Nanobody Substitutions on a Rhodomicrobium Response Regulator Receiver

The target is a response regulator receiver from Rhodomicrobium, numbered in order along the chain shown: MRASLPTEPASERDDLKAENPIEGVRVFFVEDEVLVAMLMEDFLEELGCVVAASAHRVGAALQKIEQVKFDVAVLDINVAGETVTPVAEELERRSIPFIFASGYCGNVLDDRFAGRPLLIKPFGQADLAAALLKALAKPAE
The starting nanobody is numbered the same way, simply in sequence: QVQLQESGGGLVQAGGSLRLSCAASGNISSILVMGWYRQAPGKEREFVAAIRITGRTKYADSVKGRFTISRDNAKNTVYLQMNSLKPEDTAVYYCASESPEYWGQGTQVTVSS

Predicted structure:
Amino acid sequence: MRASLPTEPASERDDLKAENPIEGVRVFFVEDEVLVAMLMEDFLEELGCVVAASAHRVGAALQKIEQVKFDVAVLDINVAGETVTPVAEELERRSIPFIFASGYCGNVLDDRFAGRPLLIKPFGQADLAAALLKALAKPAE
Amino acid sequence: QVQLQESGGGLVQAGGSLRLSCAASGNISSILVMGWYRQAPGKEREFVAAIRITGRTKYADSVKGRFTISRDNAKNTVYLQMNSLKPEDTAVYYCASESPEYWGQGTQVTVSS
């Protein structure tokens, strides 16, 4: 169903729970470091998202894309010494939105992905939510 | 800034036990995830165990049932109790955290048959 332009309601406590625009969004993420993956799971759960799947390697990620339904992906740029480029290309072919996550220096893969949202580690829940929402608003660019 | 220092490593017979400690120079009560990795000679570093600020834990399949991770925020310390040790547990064990990210220098554990 198309998103409408909701007016901010008067009851803030109940409305905050009902106004979570990312509630139920199915997220796939690629991350090779287990502690970071655990943190990502916690952030997504606290945001009300569903962790649809995750992968620790580029090859496994490509398999999961074929097997699991999800709405958006979070891709670490460097996964166990490999670039995440094949995963990003497959998601583009399927018109599935995604964002990148990167270490302190914030490198992007190449110019064709320059329009995708980029999260610089370390990031918080609010930064993650904003990036996911941005990706979902412009899925095929 | 927090510094992590491992201790408690050493030489132990197969079937024995060791308790590793990871002492932090600062308060760990706001560190969201802490845990242990290990690296054996010629192998890649691998995950062992982690504990969230909530107390929820995760273990590698190879150590589940034998190792127990815990954290004591009052002592700014994370522990790894290692029971029923096997020669394949021989490695340098590293304490690590995430949010924020810190790493220790490592402590050697050697399990002789």

Every structure and every effect on binding described here is computed by a model; none has been measured in a laboratory.

1. Trial 1 begins from the starting nanobody, which serves as the first reference. What does the substitution S99F do, placing a large aromatic side chain in CDR3? Prediction: it is neutral, and the reference stays as it is. Ser99 packs against the target's Leu39 alone. Phe99 reaches much further, touching the target's Val36, Leu39, Phe43, Lys121, Pro122 and Phe123, while the binder's Phe47 adds a contact with Leu35 and its Val33 loses one with Met38. An aromatic ring suits such a largely nonpolar patch, but the contacts do not show why so much added surface brings no predicted gain.

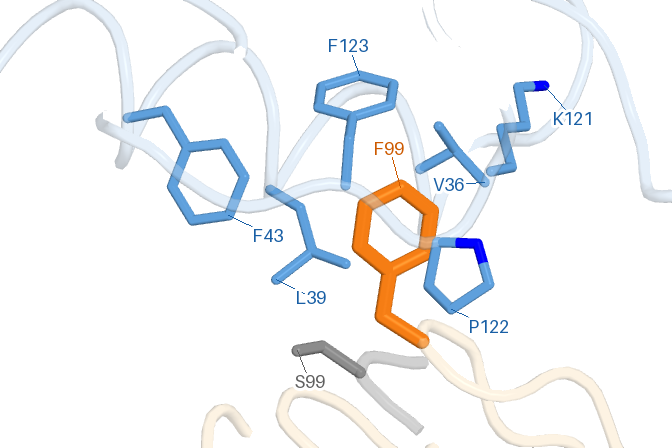
Close-up of S99F, with the old side chain in gray, the new one in orange and the target's Val36, Leu39, Phe43, Lys121, Pro122 and Phe123 in blue. In every panel, a dashed line is a polar contact in that particular model; the text follows the consensus of the predictions, so the two can differ.

2. Trial 2 pairs two neighboring CDR3 substitutions, E98Y and S99A. How does the pair compare with the reference? Prediction: the two designs rank about level, so the starting nanobody remains the reference. Glu98 packs on the target's Leu35 and Val36; Tyr98 keeps both and adds Leu39 and Pro122. Ala99, by contrast, makes only slight contact with Leu39 and Pro122. Elsewhere, the binder's Arg52 exchanges its salt bridge with the target's Glu41 for one with Glu46, and Val33 no longer packs on Met38. Gains and losses may offset each other, though the pair cannot show what either substitution does alone.

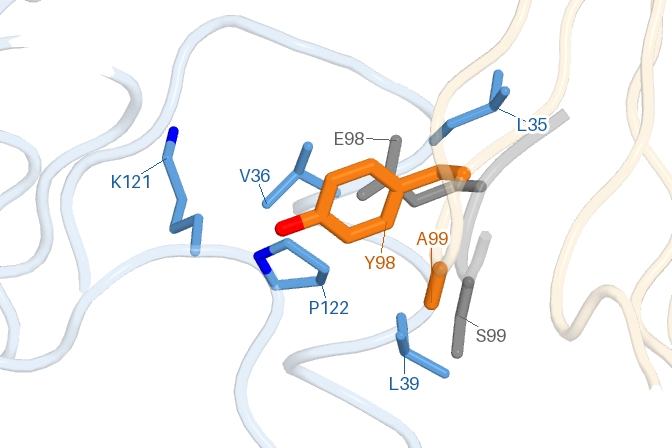
Close-up of E98Y and S99A, with the target's Leu35, Val36, Leu39, Lys121 and Pro122 drawn.

3. Trial 3 joins R52Y in CDR2 to E98W in CDR3. Do two large aromatic side chains help here? Prediction: the pair is strongly deleterious, and the reference is unchanged. In the reference, Arg52 packs on the target's Met38 and Asp42 and forms salt bridges with Glu41 and Asp42, while Glu98 packs on Leu35 and Val36. The model finds no dependable placement for the changed design, so its new contacts cannot be read. Losing a positive charge beside acidic residues may contribute, as may the added bulk, but the two substitutions are not separated.

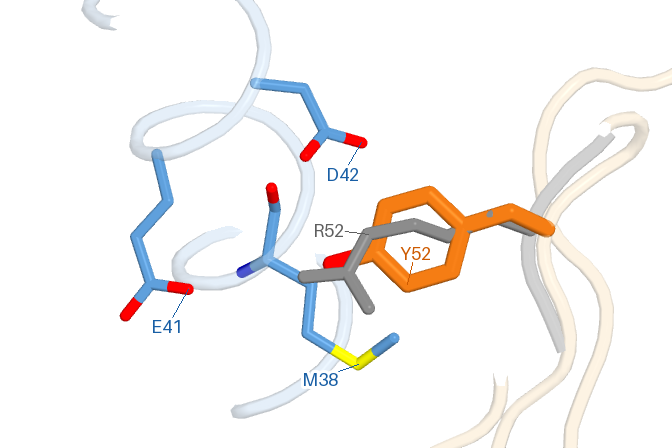
Close-up of R52Y laid onto the earlier design's pose, with the target's Met38, Glu41 and Asp42 drawn.

4. Trial 4 makes one substitution in CDR2, R52T, exchanging a long, charged side chain for a short, polar one. Where does it rank? Prediction: far higher than the starting nanobody, so the design carrying Thr52 becomes the new reference. Arg52's salt bridges with the target's Glu41 and Asp42 disappear, but Thr52 still packs on Met38 and Asp42 and hydrogen-bonds to Asp42. Around it, the binder's Thr54 now packs on and hydrogen-bonds to Asp42, and Arg56 gains a salt bridge with Glu41. Two lesser contacts go: Val33 with Met38, and Ser99 with Leu39. A plausible reading is that the smaller side chain leaves room for its neighbors to engage the acidic residues.

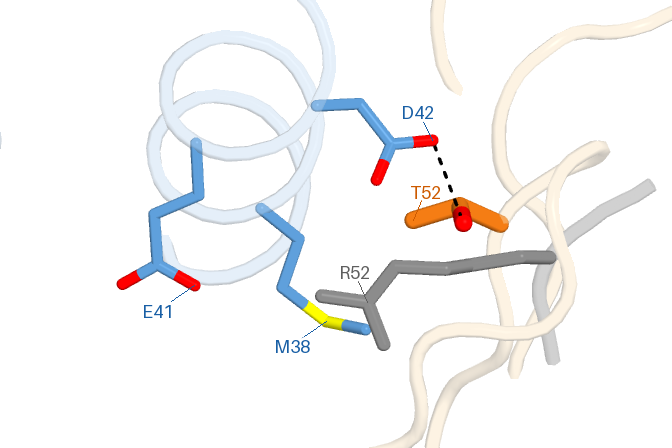
Close-up of R52T, with the target's Met38, Glu41 and Asp42 drawn.

5. Trial 5 enlarges two side chains of the Thr52 reference: V33L in CDR1 and A50W in CDR2. Is the complex better or worse for it? Prediction: it is strongly destabilized, and the Thr52 design remains the reference. There, Val33 packs on the target's Leu35 and Leu39, and Ala50 packs on Met38. With both substitutions, the model gives no trustworthy arrangement from which to read replacement contacts. Crowding is a reasonable suspicion, since tryptophan is far larger than alanine, but the trial does not divide the blame between the two positions.

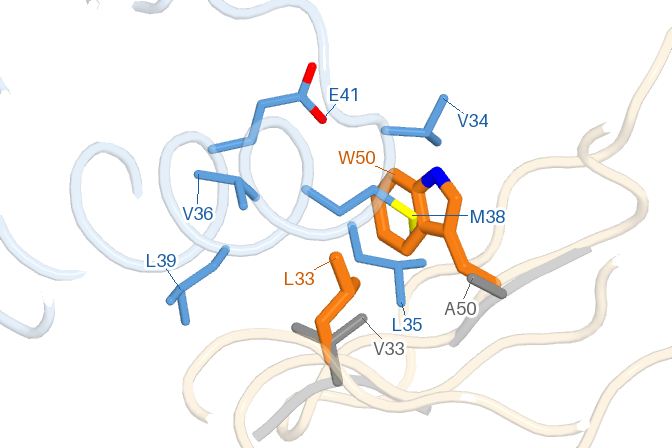
Close-up of A50W and V33L laid onto the earlier design's pose, with the target's Val34, Leu35, Val36, Met38, Leu39 and Glu41 drawn.

6. Trial 6 tests T54G in CDR2, which removes a side chain altogether. What follows? Prediction: the variant ranks worse, and the reference is kept. Thr54 packs on the target's Asp42 and hydrogen-bonds to it; Gly54 makes no lasting contact with the target. The binder's Arg56 also loses its salt bridge with Glu41. The likely reason is simple: glycine has no side chain with which to replace threonine's polar contact.

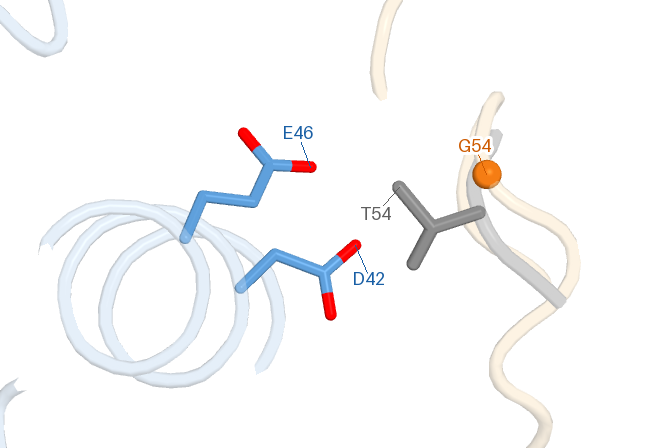
Close-up of T54G, with the target's Asp42 and Glu46 drawn.

7. Trial 7 keeps the positive charge at CDR2 position 56 but changes its carrier, through R56K. Is lysine an adequate stand-in for arginine? Prediction: the substitution is deleterious, and Arg56 stays in the reference. Arg56 packs on the target's Glu41 and forms salt bridges with Glu41, Asp42 and Glu45. Lys56 retains only the one with Glu45. Arginine's broader charged group probably serves several acidic residues at once more readily than lysine's smaller one.

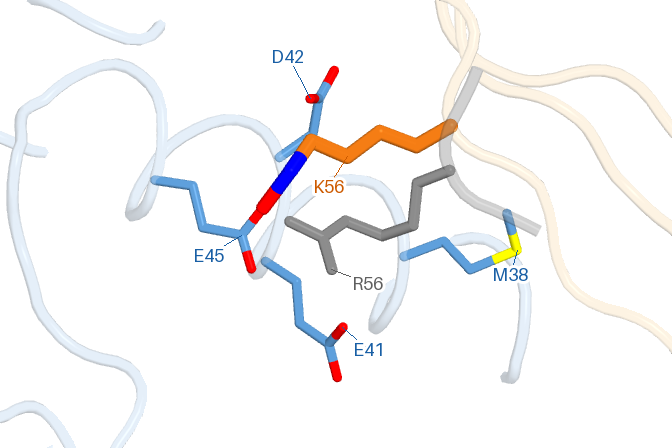
Close-up of R56K, with the target's Met38, Glu41, Asp42 and Glu45 drawn.

8. Trial 8 returns to the CDR1 and CDR2 positions of Trial 5 with different side chains, V33F and A50L. How does this pair fare? Prediction: it ranks far lower than the reference, which does not change. The contacts at stake are those of Val33 with the target's Leu35 and Leu39, and of Ala50 with Met38. Once again the modelled complex is too uncertain to say what Phe33 and Leu50 touch. Both replacements are nonpolar but larger, so excess size is a fair inference, without showing which position matters more.

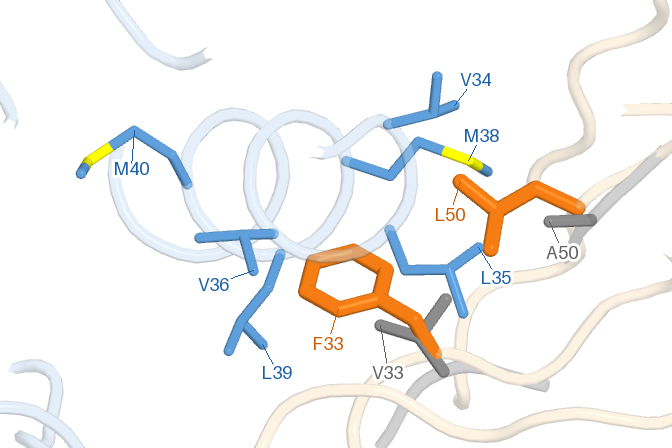
Close-up of V33F and A50L laid onto the earlier design's pose, with the target's Val34, Leu35, Val36, Met38, Leu39 and Met40 drawn.

9. Trial 9 makes two adjacent CDR2 substitutions, R56D and T57R, in effect moving the positive charge along by one position. Does the complex tolerate that? Prediction: no; the pair is strongly deleterious, and the reference holds. Arg56's salt bridges with the target's Glu41, Asp42 and Glu45 are lost, and Asp56 places a negative charge near Asp42 and Glu45. Arg57 makes no more than the slight contact with Met38 that Thr57 made. The binder's Thr52 also loses its packing and hydrogen bond with Asp42. Repulsion between like charges is a likely contributor, although the substitutions were made together.

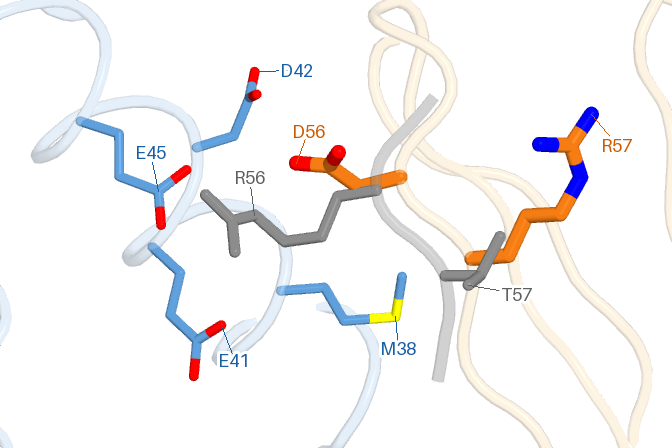
Close-up of R56D and T57R, with the target's Met38, Glu41, Asp42 and Glu45 drawn.

10. Trial 10 changes two CDR3 neighbors in the Thr52 reference, E98V and S99F. What do a small and a large nonpolar side chain do together? Prediction: they are beneficial, and the design with Val98 and Phe99 becomes the new reference. Val98 keeps Glu98's packing on the target's Leu35 and Val36 without carrying a charge. Phe99 replaces Ser99's faint touch on Leu39 with packing on Val36, Leu39, Lys121, Pro122 and Phe123. The binder's Arg56 also begins to pack on Met38. Nonpolar side chains plausibly suit this surface better, but the gain belongs to the pair and cannot be assigned to either member.

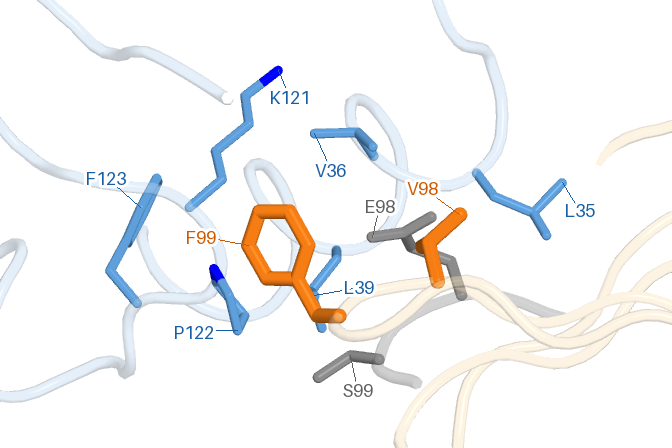
Close-up of S99F and E98V, with the target's Leu35, Val36, Leu39, Lys121, Pro122 and Phe123 drawn.

11. Trial 11 applies I53V in CDR2 and V98F in CDR3 to the new reference. Does a larger nonpolar side chain at position 98 go further? Prediction: the pair ranks lower, so Ile53 and Val98 stay. Phe98 retains the packing on the target's Leu35 and Val36 and adds Glu33. Ile53 has only a slight contact with Asp42, and Val53 has no steady one. These small changes do not clearly explain the decline, and the trial does not say which substitution causes it.

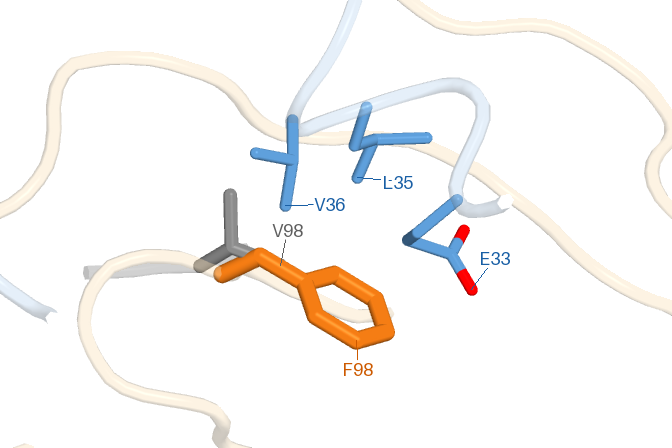
Close-up of V98F, with the target's Glu33, Leu35 and Val36 drawn.

12. Trial 12 combines G35T in CDR1 with V98P in CDR3. What becomes of the reference's contacts? Prediction: the complex is strongly destabilized, and the reference is unaltered. Pro98 keeps the packing on the target's Leu35 but loses Val36. The binder's Val33 and Tyr37 both come away from Leu35, and its Phe47 from Val34. Thr35 touches Leu35 only slightly, as Gly35 did. Proline's rigidity or threonine's extra bulk could disturb the loops, but the pairing leaves that open.

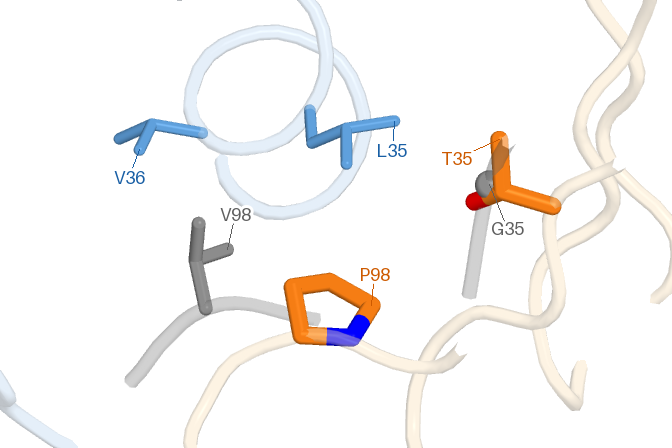
Close-up of V98P and G35T, with the target's Leu35 and Val36 drawn.

13. Trial 13 puts two substitutions into CDR1, L32Q and G35F. How does the binder respond to a polar side chain at one position and a bulky one at the other? Prediction: it ranks far worse, and the reference remains. Leu32 packs on the target's Leu39 and Phe43; Gln32 keeps only Leu39. Phe35 gains packing on the target's Leu35, yet the binder's Val33 and Tyr37 lose that same residue, and Val98 loses Val36. The new ring may be displacing its neighbors, though Gln32's polarity could matter too.

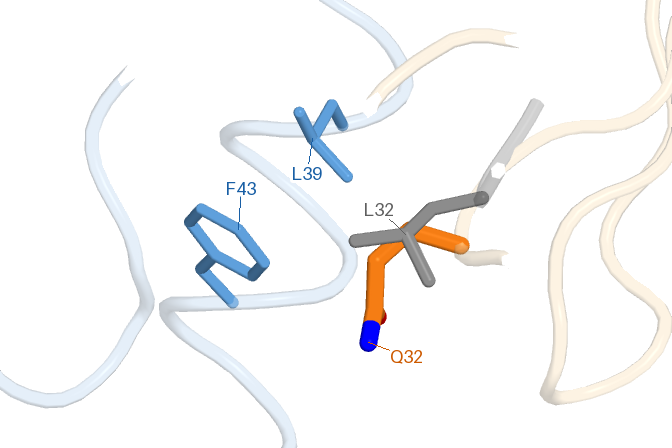
Close-up of L32Q, with the target's Leu39 and Phe43 drawn.

14. Trial 14 examines CDR1 position 32 by itself, with L32V. Is a shorter nonpolar side chain enough? Prediction: it is deleterious, and Leu32 is retained. Val32 still packs on the target's Leu39 but no longer on Phe43, and the binder's Arg56 stops packing on Met38. Valine's smaller size probably accounts for the missing Phe43 contact.

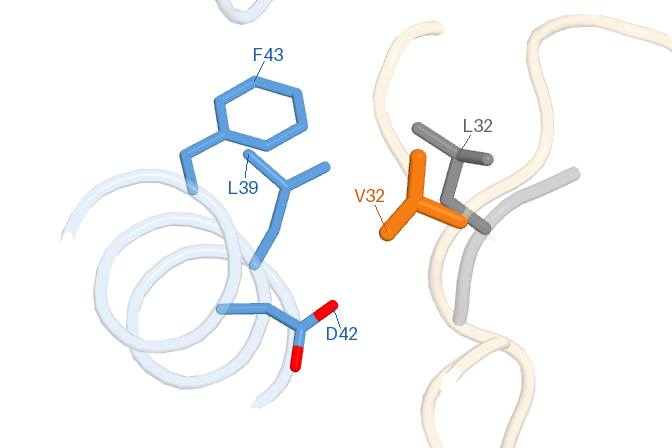
Close-up of L32V, with the target's Leu39, Asp42 and Phe43 drawn.

15. Trial 15 brings together I51L in CDR2 and V98W in CDR3. Can tryptophan take valine's place in this setting? Prediction: the pair is strongly deleterious, and the reference carries on unchanged. Trp98 packs on the target's Leu35 and Val36, as Val98 does, and also on Glu33. Leu51 makes the same slight contact with Met38 as Ile51. The listed contacts therefore do not account for the large drop; strain from tryptophan's bulk is possible, but so is an effect of Leu51.

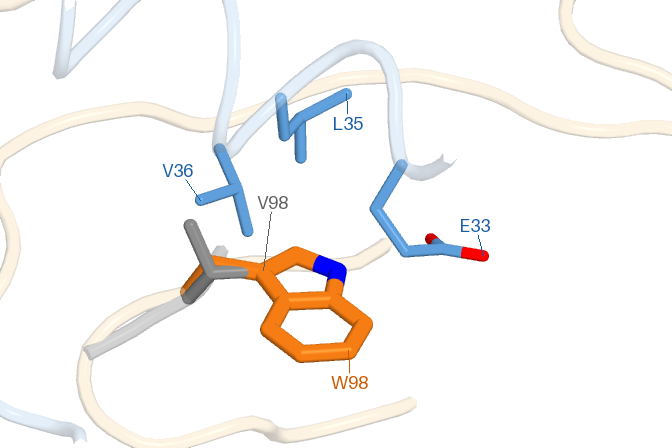
Close-up of V98W, with the target's Glu33, Leu35 and Val36 drawn.

16. Trial 16 revisits position 32 with L32Y, an aromatic side chain bearing a polar hydroxyl group. Does it match leucine? Prediction: it ranks worse, and the reference keeps Leu32. Tyr32 packs on the same two target residues as Leu32, Leu39 and Phe43, while the binder's Arg56 loses its packing on Met38. That loss is the only difference in contacts, and it is not obviously sufficient; tyrosine's greater size and polarity may also suit the site less well.

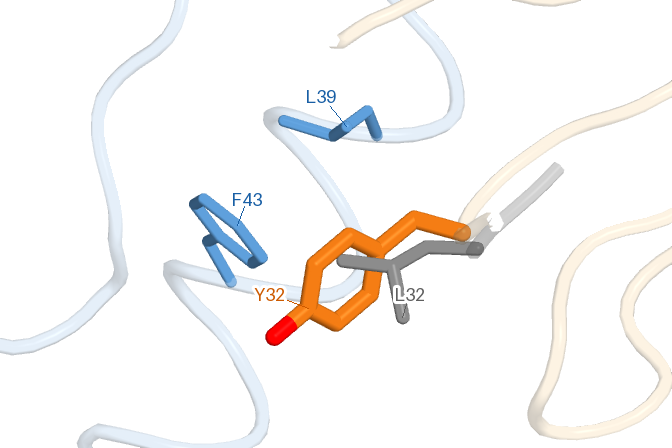
Close-up of L32Y, with the target's Leu39 and Phe43 drawn.

17. Trial 17 makes two conservative nonpolar substitutions, V33L in CDR1 and I51V in CDR2. Are such modest changes tolerated? Prediction: the complex is strongly destabilized, and the reference stands. Leu33 packs on the target's Leu35, Met38 and Leu39, more than Val33, which packs on Leu35 alone. Val51, like Ile51, barely reaches Met38. The binder's Arg56 gives up its packing on Met38 and Glu41. More contact at position 33 plainly does not rescue the design, and the contacts leave the size of the loss largely unexplained.

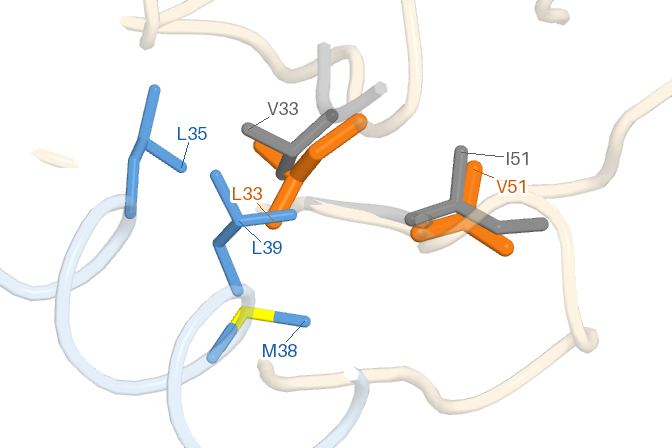
Close-up of V33L and I51V, with the target's Leu35, Met38 and Leu39 drawn.

With all the trials told, the best design is the one from Trial 10, carrying R52T, E98V and S99F. It is predicted to rank far higher than the starting nanobody.

The final nanobody sequence is: QVQLQESGGGLVQAGGSLRLSCAASGNISSILVMGWYRQAPGKEREFVAAITITGRTKYADSVKGRFTISRDNAKNTVYLQMNSLKPEDTAVYYCASVFPEYWGQGTQVTVSS

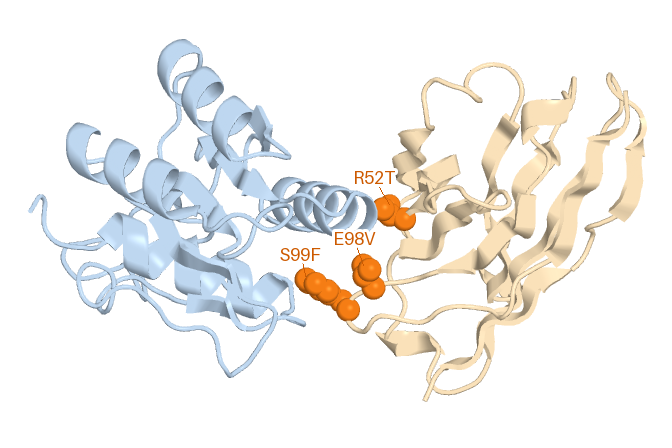
The whole final complex, with the target in pale blue, the binder in pale orange and the side chains that differ from the start as orange spheres.

What does this target want from a binder? The predictions favor a nonpolar center flanked by polar and positively charged CDR2 side chains. At position 52, threonine is the clearest gain, packing on the target's Met38 and Asp42. Thr54 should keep its polar contact with Asp42, and Arg56 should stay arginine to serve Glu41, Asp42 and Glu45: lysine does worse alone, and aspartate does much worse alongside T57R.

In CDR1, leucine is favored at position 32, where it meets the target's Leu39 and Phe43; valine and tyrosine each rank lower alone. Val33 and Ala50 are best left small, since every trial that enlarges Val33 fails badly, though always with a second substitution. Gly35 also appears best left alone, with the same reservation.

In CDR3, Val98 and Phe99 work as a pair, covering Leu35, Val36, Leu39 and the loop at Lys121, Pro122 and Phe123. Phe99 without Val98 is neutral in the original setting, so its value may depend on context. Larger side chains or proline at position 98 bring no gain over valine, but each was tried with another substitution. The framework residues Tyr37 and Phe47, which pack on Leu35 and on Val34 and Leu35, are untested and reasonable to keep. Above all, the predictions advise against judging a substitution by its number of contacts: several that add contacts rank no better, or much worse.